Substitutions in a nanobody against 4a-hydroxytetrahydrobiopterin dehydratase

The target was 4a-hydroxytetrahydrobiopterin dehydratase from Oceanospirillales, possibly a single domain of it, and the binder was a 124-residue nanobody. All structures and outcomes here were computed from predicted complexes, not measured.

Target sequence: MSQCLEETALQTALAAMPGWEHLLVDGADAIGKCWHFADFAGAFRMAEQVAALAEERNHHPRMTVDWGKLTILWWSHEAGGVTSADLQMAQGCDAISG

Starting nanobody: QVQLQESGGGLVQAGGSLRLSCTVSGRTSSTGTMGWFRQAAGKGREFVAAMLLGNGRTYHTDSVKGRFTISKDSAKNTMYLQMNSLKPEDTAVYYCAHDNPSYDYFLASAYDNWGQGTQVTVSS

Computed backbone of the complex, before any changes:
């Protein structure tokens, strides 16, 4: 069972993960990042790849697809915050974009 | 390209007030989102407040609600952040930012254009 990271551990992890930001979603700690694309189709293609990763790992994000942008938020609902699983998924997103 | 310049920072005693200004120049839009973020030493940029320029709707992070007010003067292409009842924990470099469009006004990574920052220091 993954447990929520302490504030210090979370901030340390984020320092090594460029572009990922700490925020609150309905009172729970979460991490988020926004990617930029030339058009809607590019953003949607990345969203499809992230969805496939999420299904493979059975851990799912909140995603928002806009013209030229994909926003992804990770947190573990049952834990009420950010766990190491969320960090691993975020790194998976970076690998997909890269 | 949009260019942003913050001003109005400084040293103030706790309980005091400051008004920050963000002057917008270059290829600007009457639409999009203007945001204020702050960065305390050793931390990432934190969302403070935002305004949707098309309809004037504003958003504030909970810790500043009731104390900070975002506004604009369209004739001067200037956005303001009125900061009242300042606390030592408000000490940070404050940045204004612009994006067009931005529905994720609370994420710094969603914004394309940034000012250089202005230091606000609140002494106890």
């Amino acid at each position: 069972m993954s447990q929520c990271l302490e504030e210090t551990a979370l901030q340390t992890a984020l320092a090594a993960m460029p572009g990922w930001e700490h925020l609150l979603v309905d009172g729970a700690d979460a991490i988020g990042k926004c990617w930029h694309f030339a058009d809607f189709a590019g953003a949607f293609r990345m969203a499809e790849q992230v969805a496939a990763l999420a299904e493979e790992r059975n851990h799912h994000p909140r995603m928002t697809v806009d013209w030229g942008k994909l926003t992804i938020l990770w947190w573990s609902h049952e834990a009420g915050g950010v766990t190491s699983a969320d960090l691993q998924m975020a790194q998976g997103c970076d690998a997909i974009s890269g | 390209q949009v260019q942003l310049q913050e001003s109005g920072g400084g040293l103030v005693q706790a309980g005091g007030s400051l008004r920050l200004s963000c002057t917008v120049s270059g290829r600007t839009s009457s639409t999009g989102t203007m945001g204020w973020f702050r960065q305390a030493a050793g931390k990432g940029r934190e969302f403070v407040a935002a305004m949707l320029l098309g309809n004037g709707r504003t958003y504030h992070t909970d810790s500043v609600k009731g104390r900070f007010t975002i506004s604009k003067d369209s004739a001067k292409n200037t956005m303001y952040l009125q900061m009242n009842s300042l606390k030592p924990e408000d000490t940070a470099v404050y940045y204004c930012a612009h994006d067009n469009p931005s529905y994720d006004y609370f994420l710094a990574s969603a914004y394309d254009n940034w000012g250089q920052g202005t230091q606000v220091t609140v002494s106890s």

The site lay on the target's strands, where nonpolar L23, L24, G32, C34 and L73 mixed with polar H36, T64 and T71 and charged E21, K33, D66 and K69. The starting nanobody, numbered sequentially rather than by an antibody scheme, met this surface with CDR3. Each step substituted binder residues in the incumbent, the best design so far, and was judged against it.

Step 1 was S109→N, and predicted binding fell sharply. Binder S109 had hydrogen-bonded through its backbone to target E21 and H36, and through its hydroxyl to E21 and the C34 backbone. The variant could not be placed reliably, perhaps because the larger amide did not fit so close to the strand.

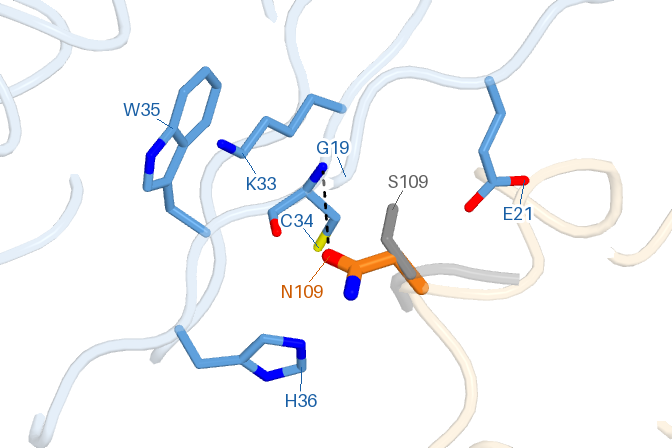
S109→N near target E21, C34 and H36, with the old side chain gray, the new one orange and target residues blue. In every panel, a dashed line is a polar contact in that particular model; the text follows the consensus of the predictions, so the two can differ.

Step 2, Y103→Q + A108→I, was predicted to be affinity-neutral. Binder Y103 had rested on target D66, whereas glutamine lay against T64 and K69 and hydrogen-bonded to T71. Binder I108 kept the backbone bond to target E21 and added packing there, while binder L107 left target G32. Gains and losses may have cancelled, and the incumbent stayed.

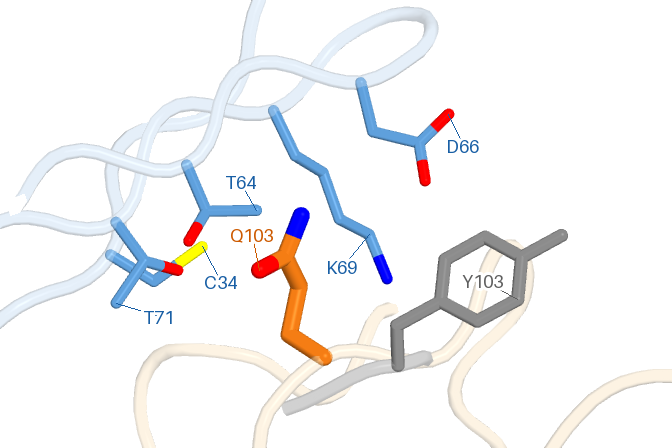
Y103→Q with target T64, D66, K69 and T71.

Step 3, S102→E + A108→H, likely made a far looser binder by prediction. Binder S102 had only grazed target K69, and A108 had made a backbone bond to target E21. No dependable complex emerged, so the loss could not be assigned to either substitution.

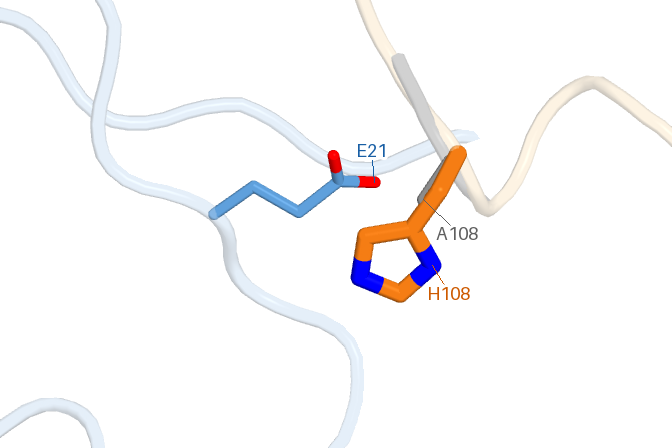
A108→H beside target E21.

Step 4 tried D99→F, and computed binding dropped steeply. Binder D99 had formed a salt bridge with target K69, which an uncharged ring cannot do. The variant found no convincing position, suggesting that this charge pair helped anchor the loop.

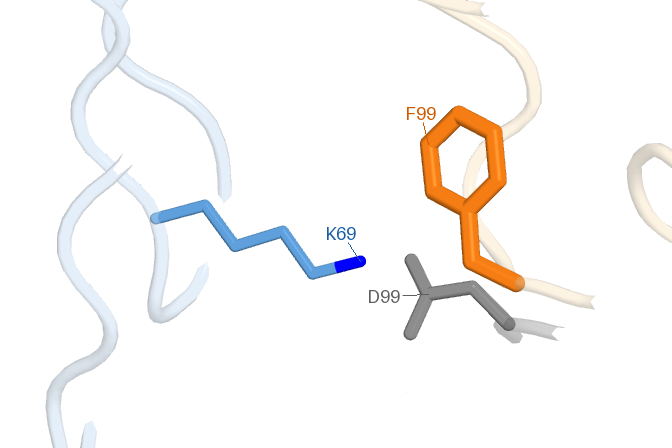
D99→F beside target K69.

Step 5, L107→N + S109→R, was strongly affinity-reducing in the model. Binder L107 had packed against target E21, L23, G32 and T71. The pair made that side chain polar and put a long, charged one in place of the compact S109. Either could explain why the complex was no longer well defined.

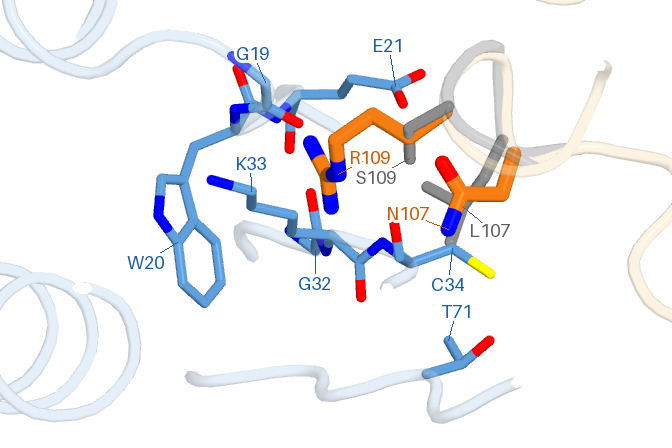
L107→N + S109→R laid onto the earlier design's pose, near target E21, G32, C34 and T71.

Step 6, S109→G, was predicted to give a tighter binder. Glycine kept the backbone bonds to target E21 and H36 while giving up the hydroxyl's bonds. Binder P101 also lost its backbone bond to target K69, and binder Y103 its packing on D66. These losses did not explain a gain, but glycine's small size and flexibility may have let the loop sit more comfortably. This variant became the incumbent.

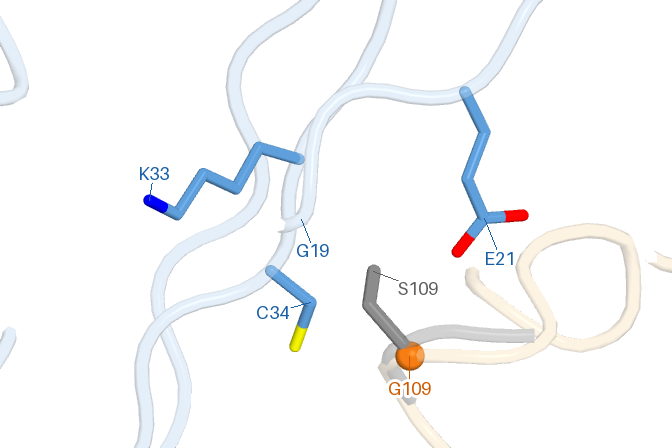
S109→G with target E21, K33 and C34.

Step 7 was D104→P, and expected binding went down. Binder D104 had sat near the like charge of target D66, but had also packed on and hydrogen-bonded to T71. Proline kept only the packing, and binder L107 picked up target K33. In this incumbent, the hydrogen bond may have been worth more than relief from repulsion.

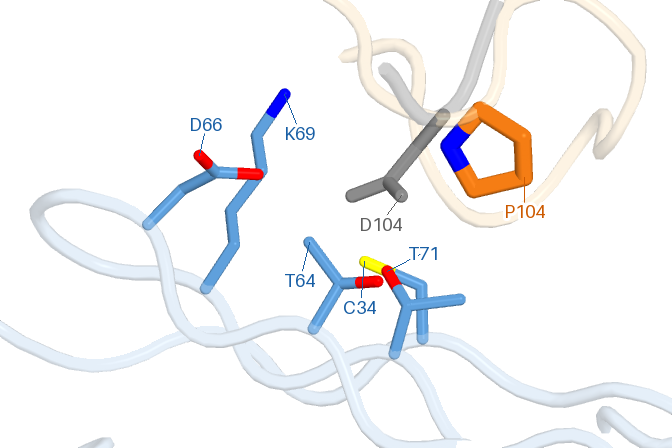
D104→P with target D66, K69 and T71.

Step 8, F106→E, came out affinity-neutral in the prediction. Binder F106 had leaned on target L23, while glutamate merely brushed E21, L23 and L24. Binder L107 took up contact with L23, and binder D112 gained a salt bridge to target K69, which may have compensated. The incumbent was kept.

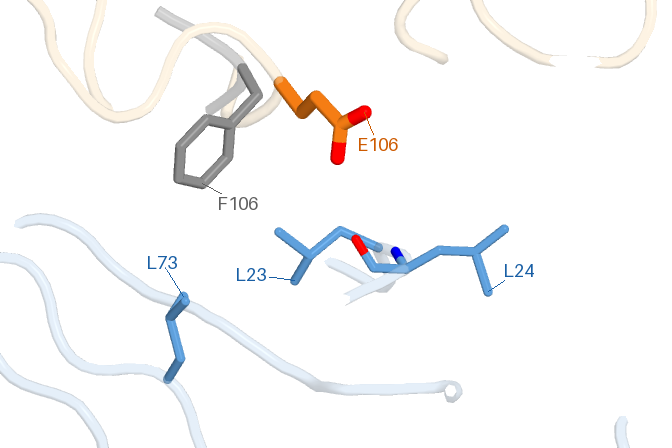
F106→E with target L23, L24 and L73.

Step 9, G109→Y, was expected to make a much looser binder. Binder G109 had bonded to target E21 and H36 through backbone alone, and with tyrosine no trustworthy pose was found. Together with the asparagine and arginine variants, this suggested little room for a side chain here.

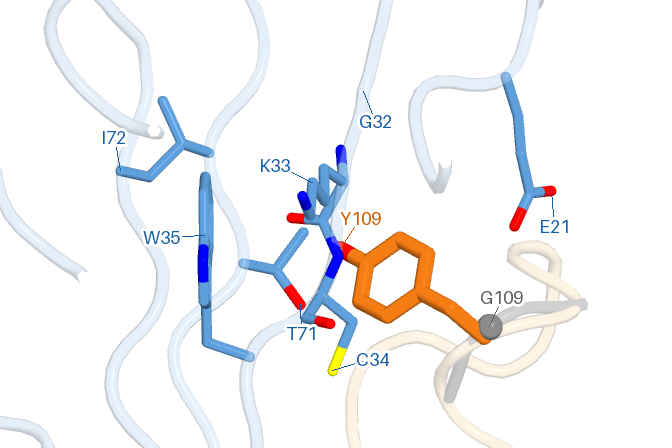
G109→Y laid onto the earlier design's pose, near target E21, K33, C34 and W35.

Step 10 tried L107→Q, and modelled binding fell by a wide margin. In the incumbent, binder L107 lay against target E21, G32 and T71. Glutamine is similar in size but polar, and the variant did not dock convincingly. The position seemed to need a hydrophobic side chain, consistent with step 5.

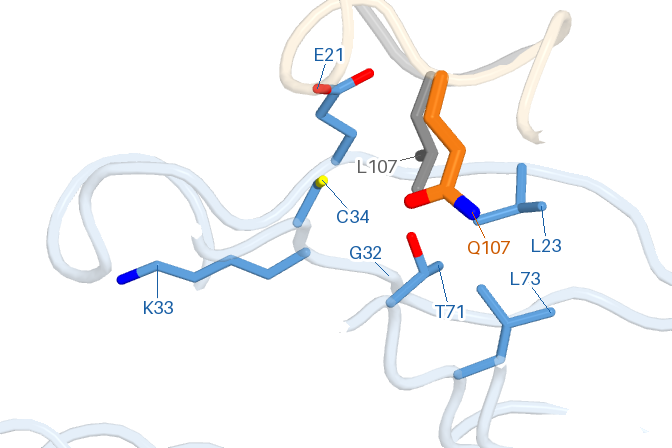
L107→Q laid onto the earlier design's pose, near target E21, L23, G32 and T71.

Step 11, S102→D, was computed to be affinity-reducing. Binder S102 had lightly touched target D66 and K69, and aspartate held no lasting contact. Repulsion from D66 may have outweighed attraction to K69, which would also fit the glutamate variant in step 3.

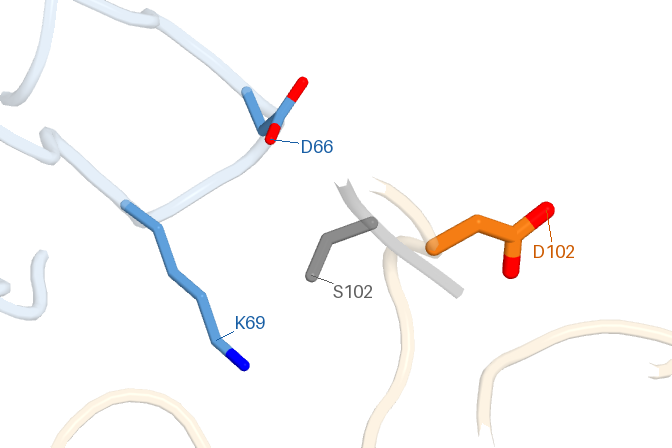
S102→D near target D66 and K69.

Step 12, Y111→F, likely made a tighter binder, according to the model. Neither ring had a stable contact with the target, but the surrounding loop changed. Binder P101 packed on target D66, binder Y103 hydrogen-bonded to D66, and binder Y105 packed on target L23. Binder D104 left both T71 and its unfavorable place near D66. Removing the hydroxyl presumably acted through loop shape, and F111 joined G109 in the incumbent.

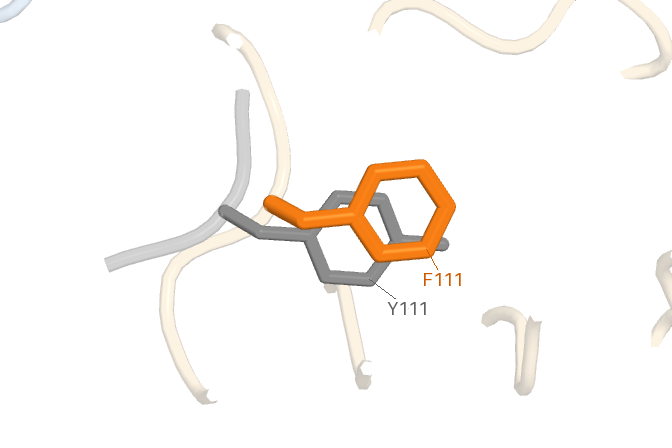
Y111→F, with no target residue close enough to be drawn.

Step 13 was A110→E, and predicted binding declined. Glutamate preserved the alanine's packing on target C34 and backbone bond to K69, and added a hydrogen bond to T71. The contacts did not account for the decline, though partly burying a charge could have carried a cost.

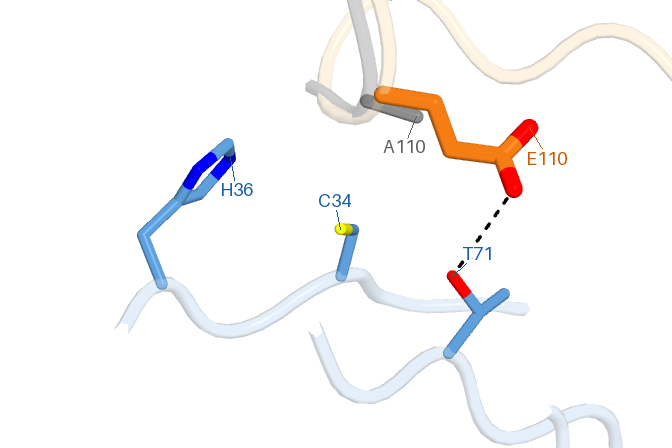
A110→E with target C34, H36 and T71.

Step 14, D104→P + A110→E, was affinity-neutral as modelled. Binder position 104 was off the target before and after. Binder E110 kept the C34 and K69 contacts, this time without the bond to target T71, while binder P101 and Y103 lost their packing and hydrogen bond, respectively, at target D66. Any cost of glutamate thus seemed to depend on the rest of the loop. The pair was not carried forward.

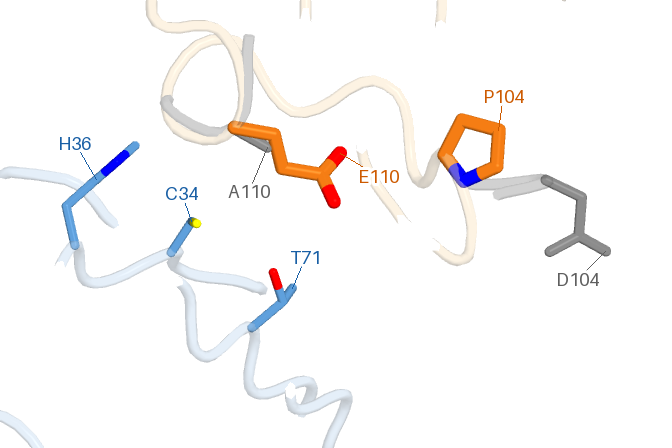
D104→P + A110→E with target C34, H36 and T71.

Step 15, D104→P alone, left the binder neither tighter nor looser in the prediction. Unlike in step 7, the aspartate had no bond to target T71 to lose, which may explain the milder result. Binder Y105 gained a hydrogen bond to target R62 but lost its bond to T64 and packing on T71, and binder Y103 lost its bond to D66. The incumbent remained.

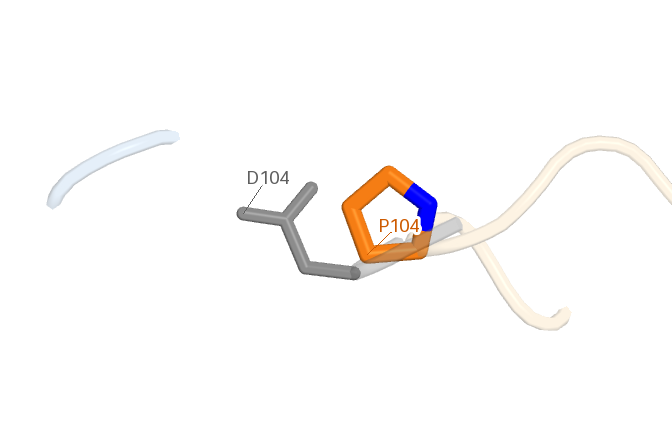
D104→P, with no target residue near enough to be drawn.

Step 16 tried T33→R + M34→I in the binder's CDR1, and computed binding went up. Neither position held a contact with the target before or after. At target D66, binder Y103 gained packing as binder P101 lost it. The effect was probably indirect, perhaps through support of CDR3, and neither substitution could be credited alone. Both entered the incumbent.

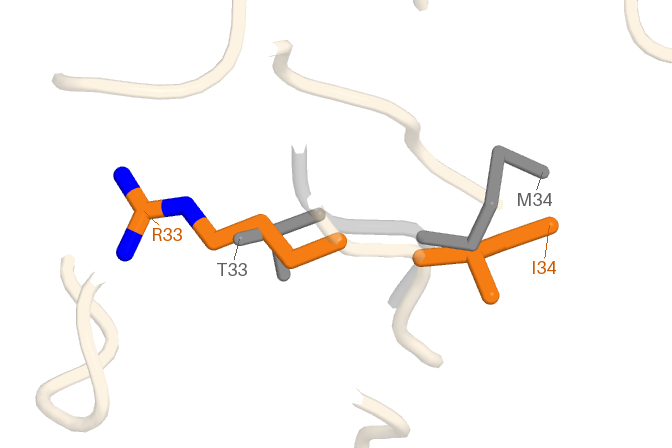
T33→R + M34→I, with no target residue close enough to be drawn.

Step 17, Y105→N + A108→I, was predicted to be affinity-reducing. Binder Y105 had covered target L23, T71 and L73 and hydrogen-bonded to T64, whereas asparagine scarcely reached that patch. Binder I108 again kept the backbone bond to target E21 and packed against it, and binder P101 returned to target D66. Losing the ring was the likelier cause, since I108 had been tolerated in step 2, but neither was tested alone.

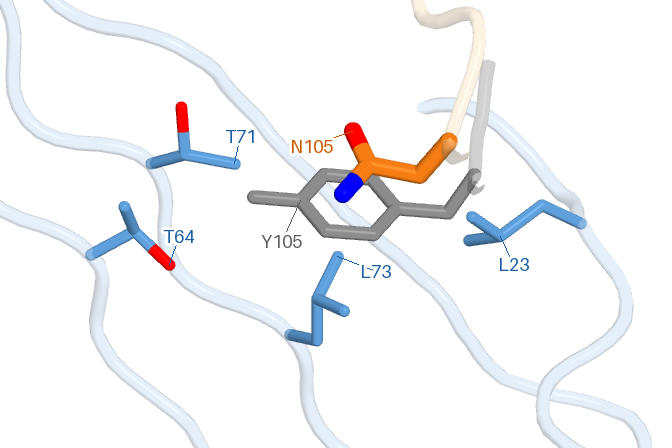
Y105→N with target L23, T64, T71 and L73.

Step 18, Y105→F, was expected to make the binder neither tighter nor looser. Phenylalanine stayed on target T71 and L73 without the tyrosine's bond to T64 or its contact with L23. The ring therefore seemed to matter more than the hydroxyl. The incumbent kept Y105.

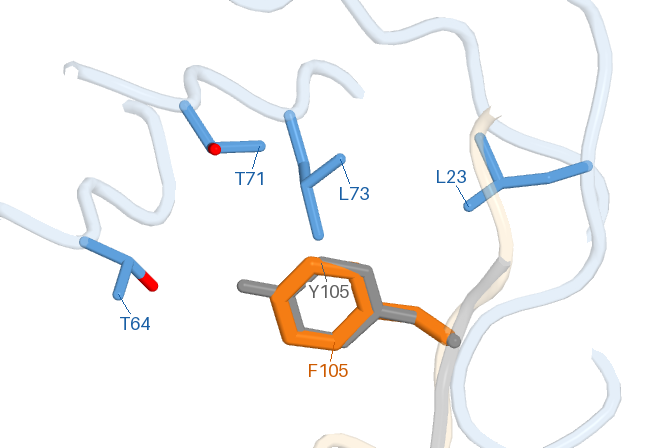
Y105→F with target L23, T64, T71 and L73.

The best design was the one from step 16, carrying T33→R + M34→I + S109→G + Y111→F. It was predicted to bind far better than the starting nanobody, although confidence in its modelled interface was only moderate.

Final nanobody: QVQLQESGGGLVQAGGSLRLSCTVSGRTSSTGRIGWFRQAAGKGREFVAAMLLGNGRTYHTDSVKGRFTISKDSAKNTMYLQMNSLKPEDTAVYYCAHDNPSYDYFLAGAFDNWGQGTQVTVSS

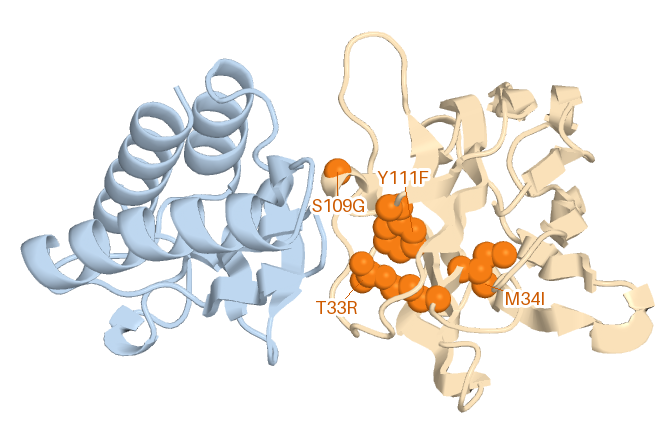
The whole final complex, with the target pale blue, the binder pale orange and side chains differing from the start as orange spheres.

For this target, the predictions favored a CDR3 whose backbone bonded directly to the site: binder A108 to target E21, G109 to E21 and H36, and A110 to K69. Glycine suited binder position 109 best, and alanine at 110 was enough to pack on target C34. They also favored a hydrophobic side chain at binder 107 against target E21, L23, G32 and K33, and an aromatic ring at binder 105 over target T71 and L73. An acid at binder 99 paired with target K69, joined in the final design by binder D112. Binder Y103 covered target T64 and D66, though it and F106 appeared more replaceable. Away from the interface, binder F111 and the R33 and I34 pair were preferred.

The predictions argued against anything larger than serine at binder 109, a polar residue at 107, loss of the acid at 99, and a new acid at 102 near target D66. A small polar residue at 105 was also suspect, and glutamate at 110 or proline at 104 was at best neutral.